The target is a heptosyltransferase family protein from Serratia symbiotica, possibly a single domain: MRSSNFFVTQQKNIVINPYASHNDRSLSEAQISEIVNGLNSTGDNIIILDYKKQLTNSDYPQAKLLYTPTLYHVMAAVFLSDFVITLDTSLVHISAMYNKKLIGIYRDVSKNNILWDPGYNNGHQIFTLHHRLYQDMLVIKKVIELKKTLI

The starting binder is an antibody Fv: VH: EVQLLESGGGLVQPGGSLRLSCAASGFSLSDAWMAWVRQAPGKGLEWVSRINNEGSETHYADSVKGRFTISRDNSKNTLYLQMNSLRAEDTAVYYCAGANRLIRSMSSKHWMPLYDHWGQGTLVTVSS VL: DIQMTQSPSSLSASVGDRVTITCRASQSIGSYLAWYQQKPGKAPKLLIYKAAVLNTGVPSRFSGSGSGTEFSLTISGLQPDDFATYYCQQSYSNVSTFGQGTKVEIK

The site centres on a target strand and the loop after it, Gly123 to His131, beside a helical face bearing Lys142, Glu145 and Leu146. The heavy chain's CDR-H3 loop pairs with that strand, backbone to backbone, while the light chain meets the helix.

Nothing here has been measured: structures and outcomes alike are predictions. Each mutant is compared with the template, the best design so far. Numbering is sequential along each chain, and residues called heavy or light belong to the antibody.

Problem. What does heavy I103F/S105H/S107R do?

Solution. It comes out far behind in the prediction, with no reliable pose. In the template, heavy Ile103 rests against target Ile126 and Leu146, heavy Ser105 meets target His124, and heavy Ser107 grazes target Asn121. Three larger side chains may crowd the loop, but none can be blamed individually.

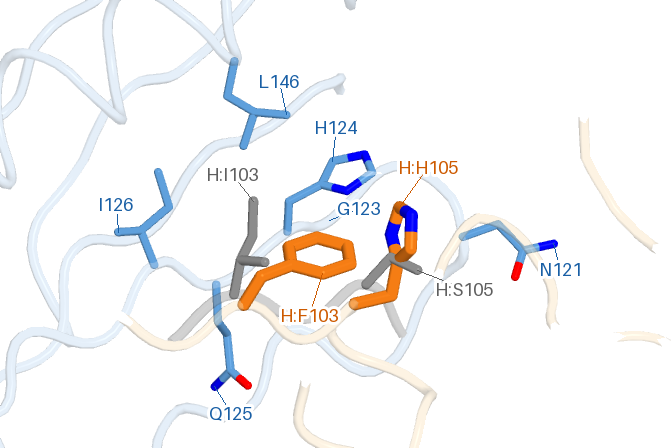
Heavy I103F/S105H on the template's pose near target His124, Ile126 and Leu146, with old side chains gray, new ones orange and target residues blue. Dashes in these pictures mark polar contacts in a single prediction; some don't hold up in repeat predictions, and the text doesn't count them.

Problem. How does heavy L102S fare?

Solution. It is predicted to be severely damaging and yields no dependable complex. Heavy Leu102 pairs its backbone with target Phe127 and covers both that ring and target Leu129. Small, polar serine probably leaves this hydrophobic patch exposed.

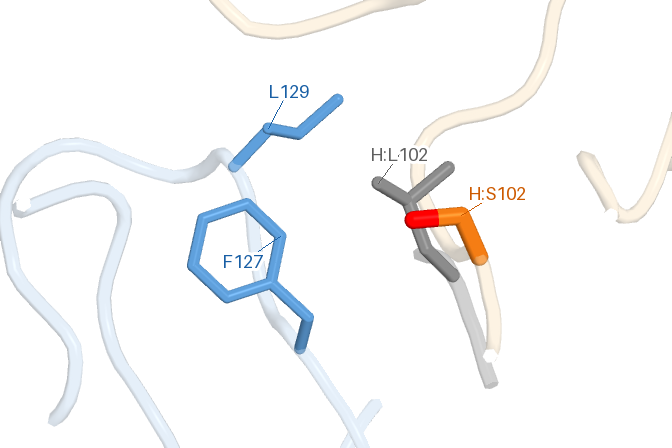
Heavy L102S on the template's pose, beside target Phe127 and Leu129.

Problem. What follows from heavy A32L/L102N with light T56S?

Solution. The mutant underperforms badly in silico, and its placement is uncertain. Polar asparagine at heavy 102 plausibly suits the hydrophobic patch poorly. However, heavy Ala32, which brushes target Leu129, and light Thr56, which hydrogen-bonds to target Glu145, change too.

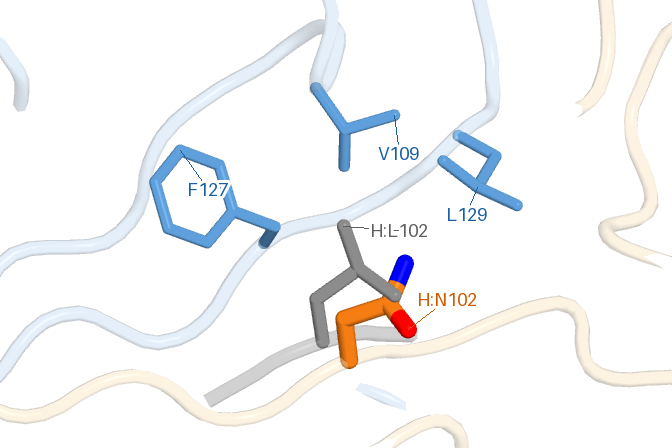
Heavy L102N with target Val109, Phe127 and Leu129.

Problem. What is the effect of heavy L102R?

Solution. The modelled interaction gets much weaker, and no convincing pose emerges. Arginine has ample bulk but brings a charge to target Phe127 and Leu129, suggesting that size alone cannot replace leucine's nonpolar surface.

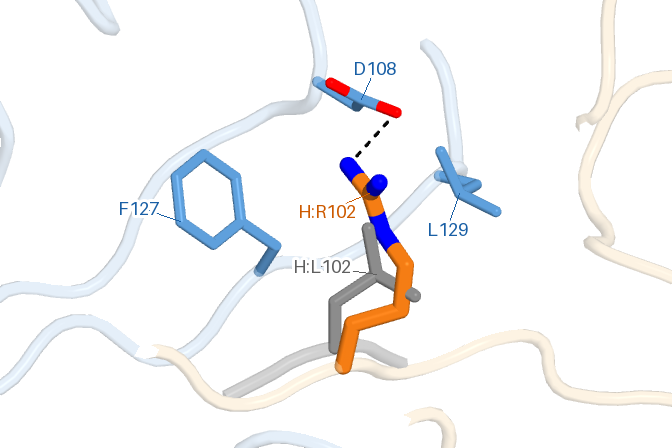
Heavy L102R with target Asp108, Phe127 and Leu129.

Problem. How does light T56I compare?

Solution. It falls far behind in the prediction, without a trustworthy pose. Light Thr56 hydrogen-bonds to target Glu145 through both backbone and side chain. Isoleucine has no hydroxyl and may be too bulky and oily for this charged helical surface.

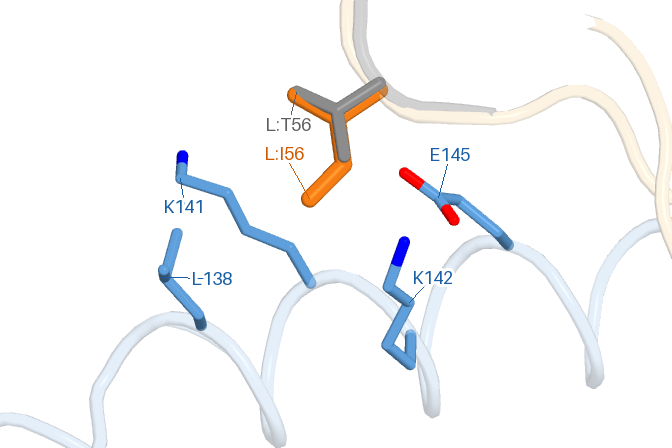
Light T56I on the template's pose, near target Lys141, Lys142 and Glu145.

Problem. What happens with heavy R104T?

Solution. This substitution is predicted to be highly damaging, leaving the binding mode unresolved. Heavy Arg104 forms a salt bridge with target Asp117 and holds target Gln125 through backbone and side chain. Threonine is probably too short to supply the side-chain contacts.

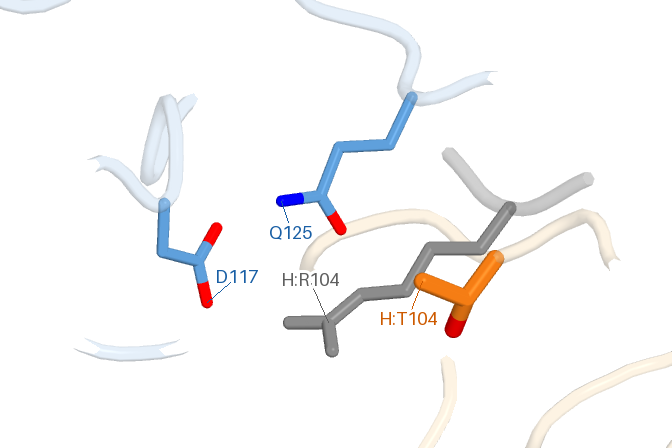
Heavy R104T on the template's pose, with target Asp117 and Gln125.

Problem. Where does heavy L102Y/I103V/S105G stand?

Solution. It underperforms by a wide margin in silico and finds no reliable pose. Valine offers less surface to target Ile126 and Leu146, glycine loosens the loop near target His124, and tyrosine adds bulk by target Phe127. Any of these could contribute.

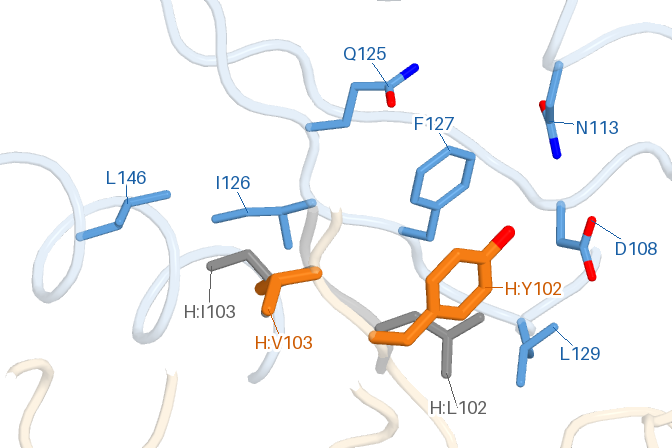
Heavy L102Y/I103V near target Ile126, Phe127, Leu129 and Leu146.

Problem. What does heavy I103Y/S105D/L114E do?

Solution. It comes out far ahead in the prediction and becomes the template. Heavy Glu114 still lies against target Lys142, as leucine did, and adds a salt bridge. Heavy Tyr103 keeps target Leu146 but gives up Ile126, while heavy Asp105 stays against target His124. Light Tyr49 and Thr56 each lose a hydrogen bond to target Glu145. The new charge pair is a plausible benefit, though this mutant alone cannot apportion credit.

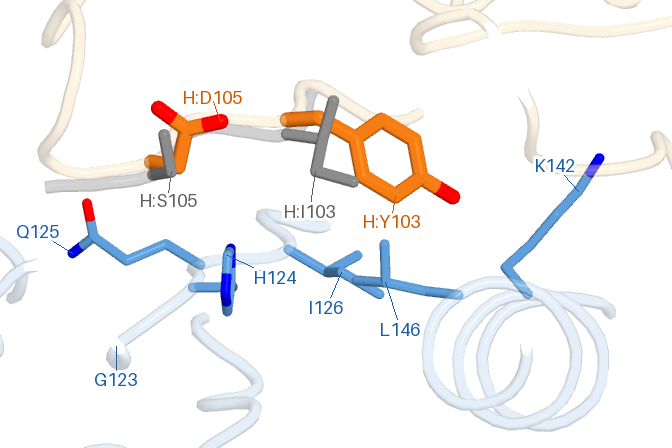
Heavy I103Y/S105D near target His124, Ile126 and Leu146.

Problem. How does heavy L102I/R104K with light N55E fare?

Solution. The modelled interaction gets weaker. Heavy Ile102 preserves leucine's contacts, and light Glu55 turns a hydrogen bond with target Lys142 into a salt bridge. Heavy Lys104 keeps the backbone pairing and touches target Phe127, but loses the salt bridge to target Asp117 and the side-chain bond to Gln125. Those losses may outweigh the gain.

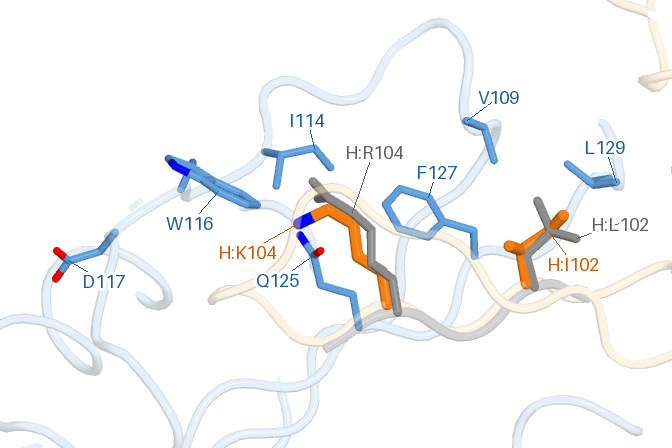
Heavy R104K/L102I with target Asp117, Gln125, Phe127 and Leu129.

Problem. What results from heavy L102Y/Y103L/S107A?

Solution. The mutant underperforms in silico. Heavy Tyr102 retains the strand pairing and adds a hydrogen bond to target Asp108, heavy Leu103 reaches target Ile126 as well as Leu146, and heavy Ala107 just skims target Asn121. Light Lys50 loses touch with target Leu146, but the contacts do not clearly explain the decline.

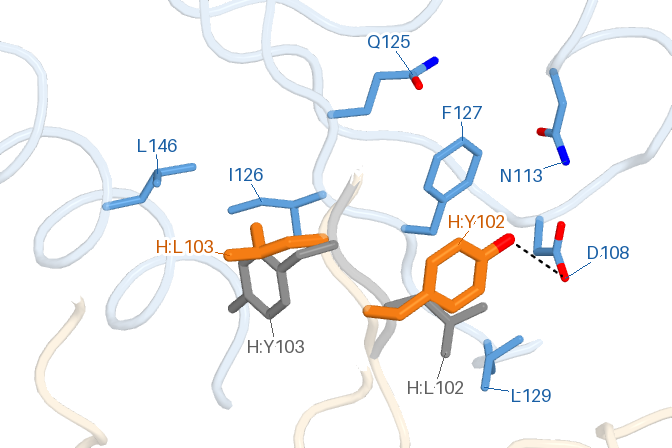
Heavy L102Y/Y103L with target Asp108, Ile126, Phe127 and Leu146.

Problem. What is the effect of heavy E114L?

Solution. It comes out well behind in the prediction, by a large margin. Leucine still touches target Lys142, but the salt bridge disappears and the pose shifts. This lone reversion suggests that the negative charge at heavy 114 accounts for much of the earlier gain.

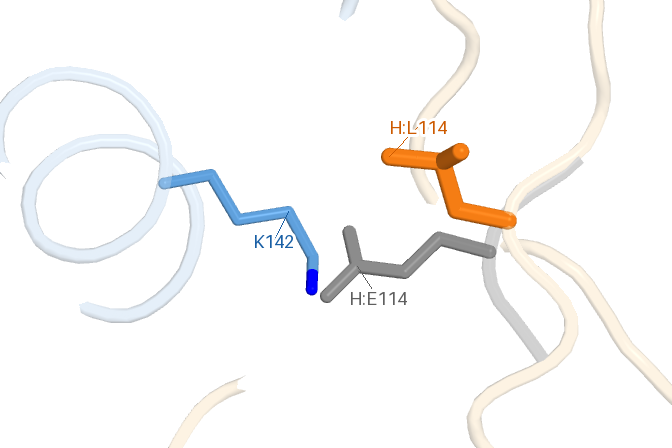
Heavy E114L beside target Lys142.

Problem. How does heavy R101T compare?

Solution. It is predicted to be advantageous and is carried forward as the template. Heavy Arg101 formed a salt bridge with target Asp136 and touched Leu138 and Val139, but it also placed a positive charge near target Lys142. Neutral threonine simply rests against that lysine, so relief of repulsion may outweigh the lost contacts. Elsewhere, heavy Met106 gains a backbone bond to target Asp117, while heavy Arg104 loses its salt bridge to the same residue.

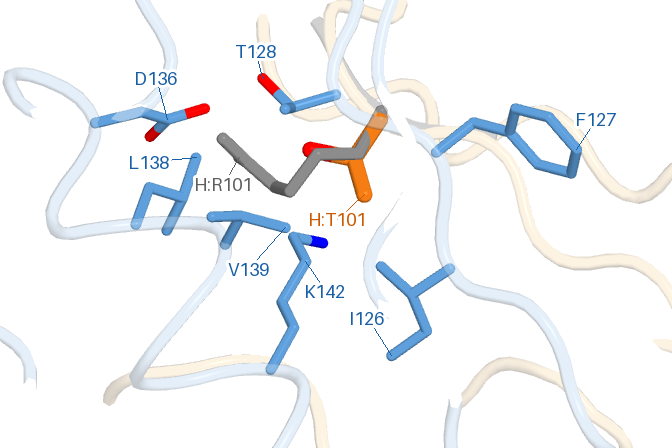
Heavy R101T with target Asp136, Leu138, Val139 and Lys142.

Problem. What happens with heavy S107G?

Solution. It is predicted to be tolerated, finishing about level, and the template stays. Heavy Ser107 now touches target Pro118 and hydrogen-bonds to Asn121, whereas glycine makes only glancing contacts. The serine's contacts therefore seem dispensable.

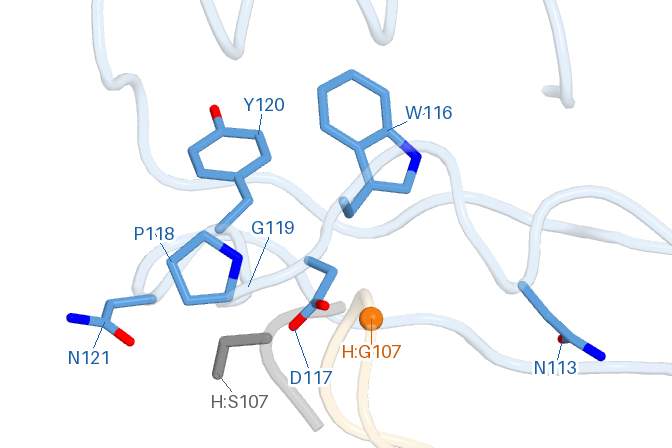
Heavy S107G near target Trp116, Pro118 and Asn121.

Problem. Where does heavy N100H/T101R/R104Y stand?

Solution. The modelled interaction gets far weaker, with no credible pose. Arginine returns a positive charge to the neighbourhood of target Lys142. The other substitutions alter heavy Asn100 and Arg104, whose backbones pair with target Leu129 and Gln125, so the loop's alignment may also suffer.

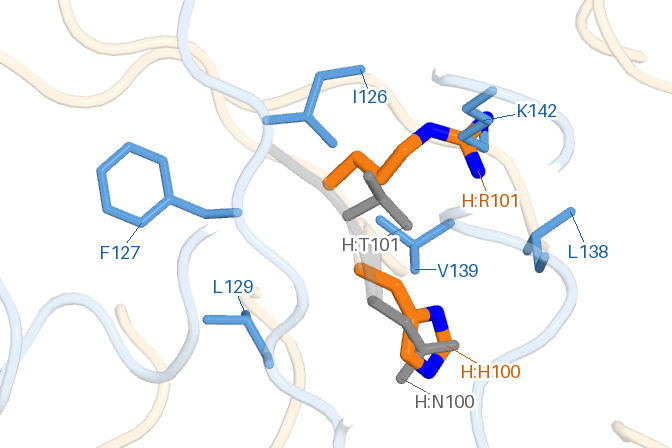
Heavy T101R/N100H on the template's pose, near target Leu129, Val139 and Lys142.

Problem. What does heavy D31Y/S107L with light N55P do?

Solution. It underperforms heavily in silico. Each position loses a hydrogen bond: heavy 31 to target His131, heavy 107 to target Asn121, and light 55 to target Lys142. The pose shifts, and heavy Asn100 no longer pairs with target Leu129. Since glycine was tolerated at heavy 107, that position's missing bond is the least likely cause.

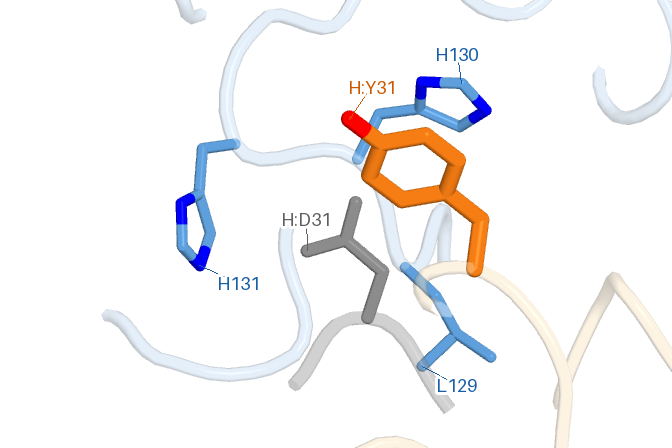
Heavy D31Y with target Leu129, His130 and His131.

Problem. How does heavy D31S/L102Y/S107Y fare?

Solution. It is predicted to be very damaging. Heavy Ser31 loses the bond to target His131 and only brushes Leu129 and His130, while heavy Tyr107 hardly reaches target Asn121. Heavy Tyr102 again bonds to target Asp108, yet the mutant trails. Losing heavy Asp31 may matter, although it is never changed alone.

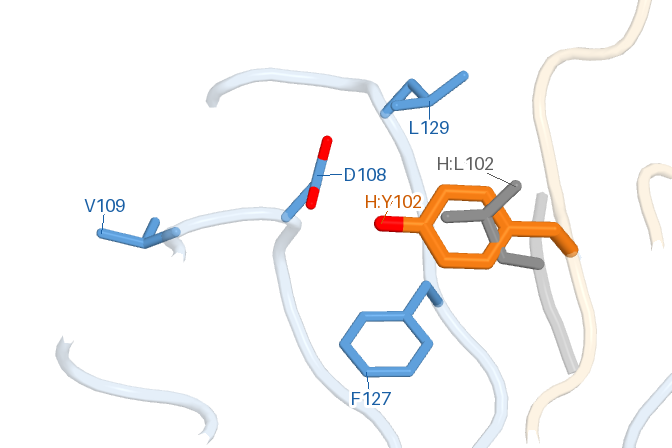
Heavy L102Y with target Asp108, Val109, Phe127 and Leu129.

The best design overall carries heavy R101T/I103Y/S105D/L114E and comes out far ahead of the start in the prediction, with a confidently modelled interface.

Its sequence is: VH: EVQLLESGGGLVQPGGSLRLSCAASGFSLSDAWMAWVRQAPGKGLEWVSRINNEGSETHYADSVKGRFTISRDNSKNTLYLQMNSLRAEDTAVYYCAGANTLYRDMSSKHWMPEYDHWGQGTLVTVSS VL: DIQMTQSPSSLSASVGDRVTITCRASQSIGSYLAWYQQKPGKAPKLLIYKAAVLNTGVPSRFSGSGSGTEFSLTISGLQPDDFATYYCQQSYSNVSTFGQGTKVEIK

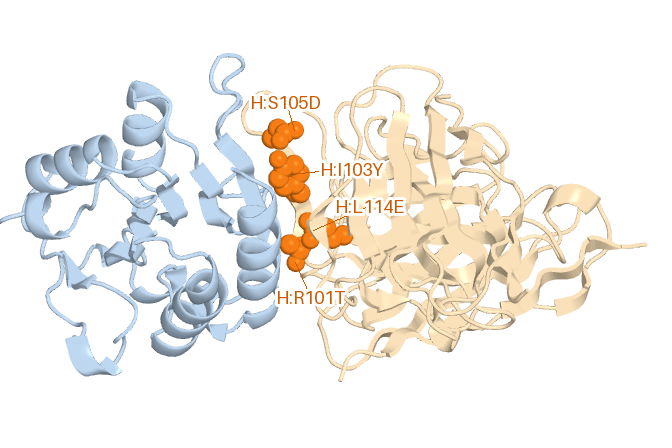
The whole final complex, with the target pale blue, the binder pale orange and side chains that differ from the start as orange spheres.

The predictions favor a CDR-H3 whose backbone pairs with target Leu129, Phe127 and Gln125 through heavy 100, 102 and 104. Heavy 102 does best as hydrophobic leucine: serine and arginine each fail there, and no combination containing tyrosine comes out ahead. Heavy 104 is best left as arginine, even though its salt bridge does not persist.

Around target Lys142, the predictions favor acidic and neutral partners: glutamate at heavy 114, alongside heavy Asp116 and light Asn55, with threonine at heavy 101. Heavy Tyr103 and Asp105 both hydrogen-bond to target His124 in the final model, although their separate contributions are untested. Heavy Asp31 and light Thr56 appear worth keeping, while heavy 107 accepts serine or glycine. The changes to avoid are positive charge beside target Lys142, a small polar or charged side chain at heavy 102, and hydrophobic replacements for heavy Glu114 or light Thr56.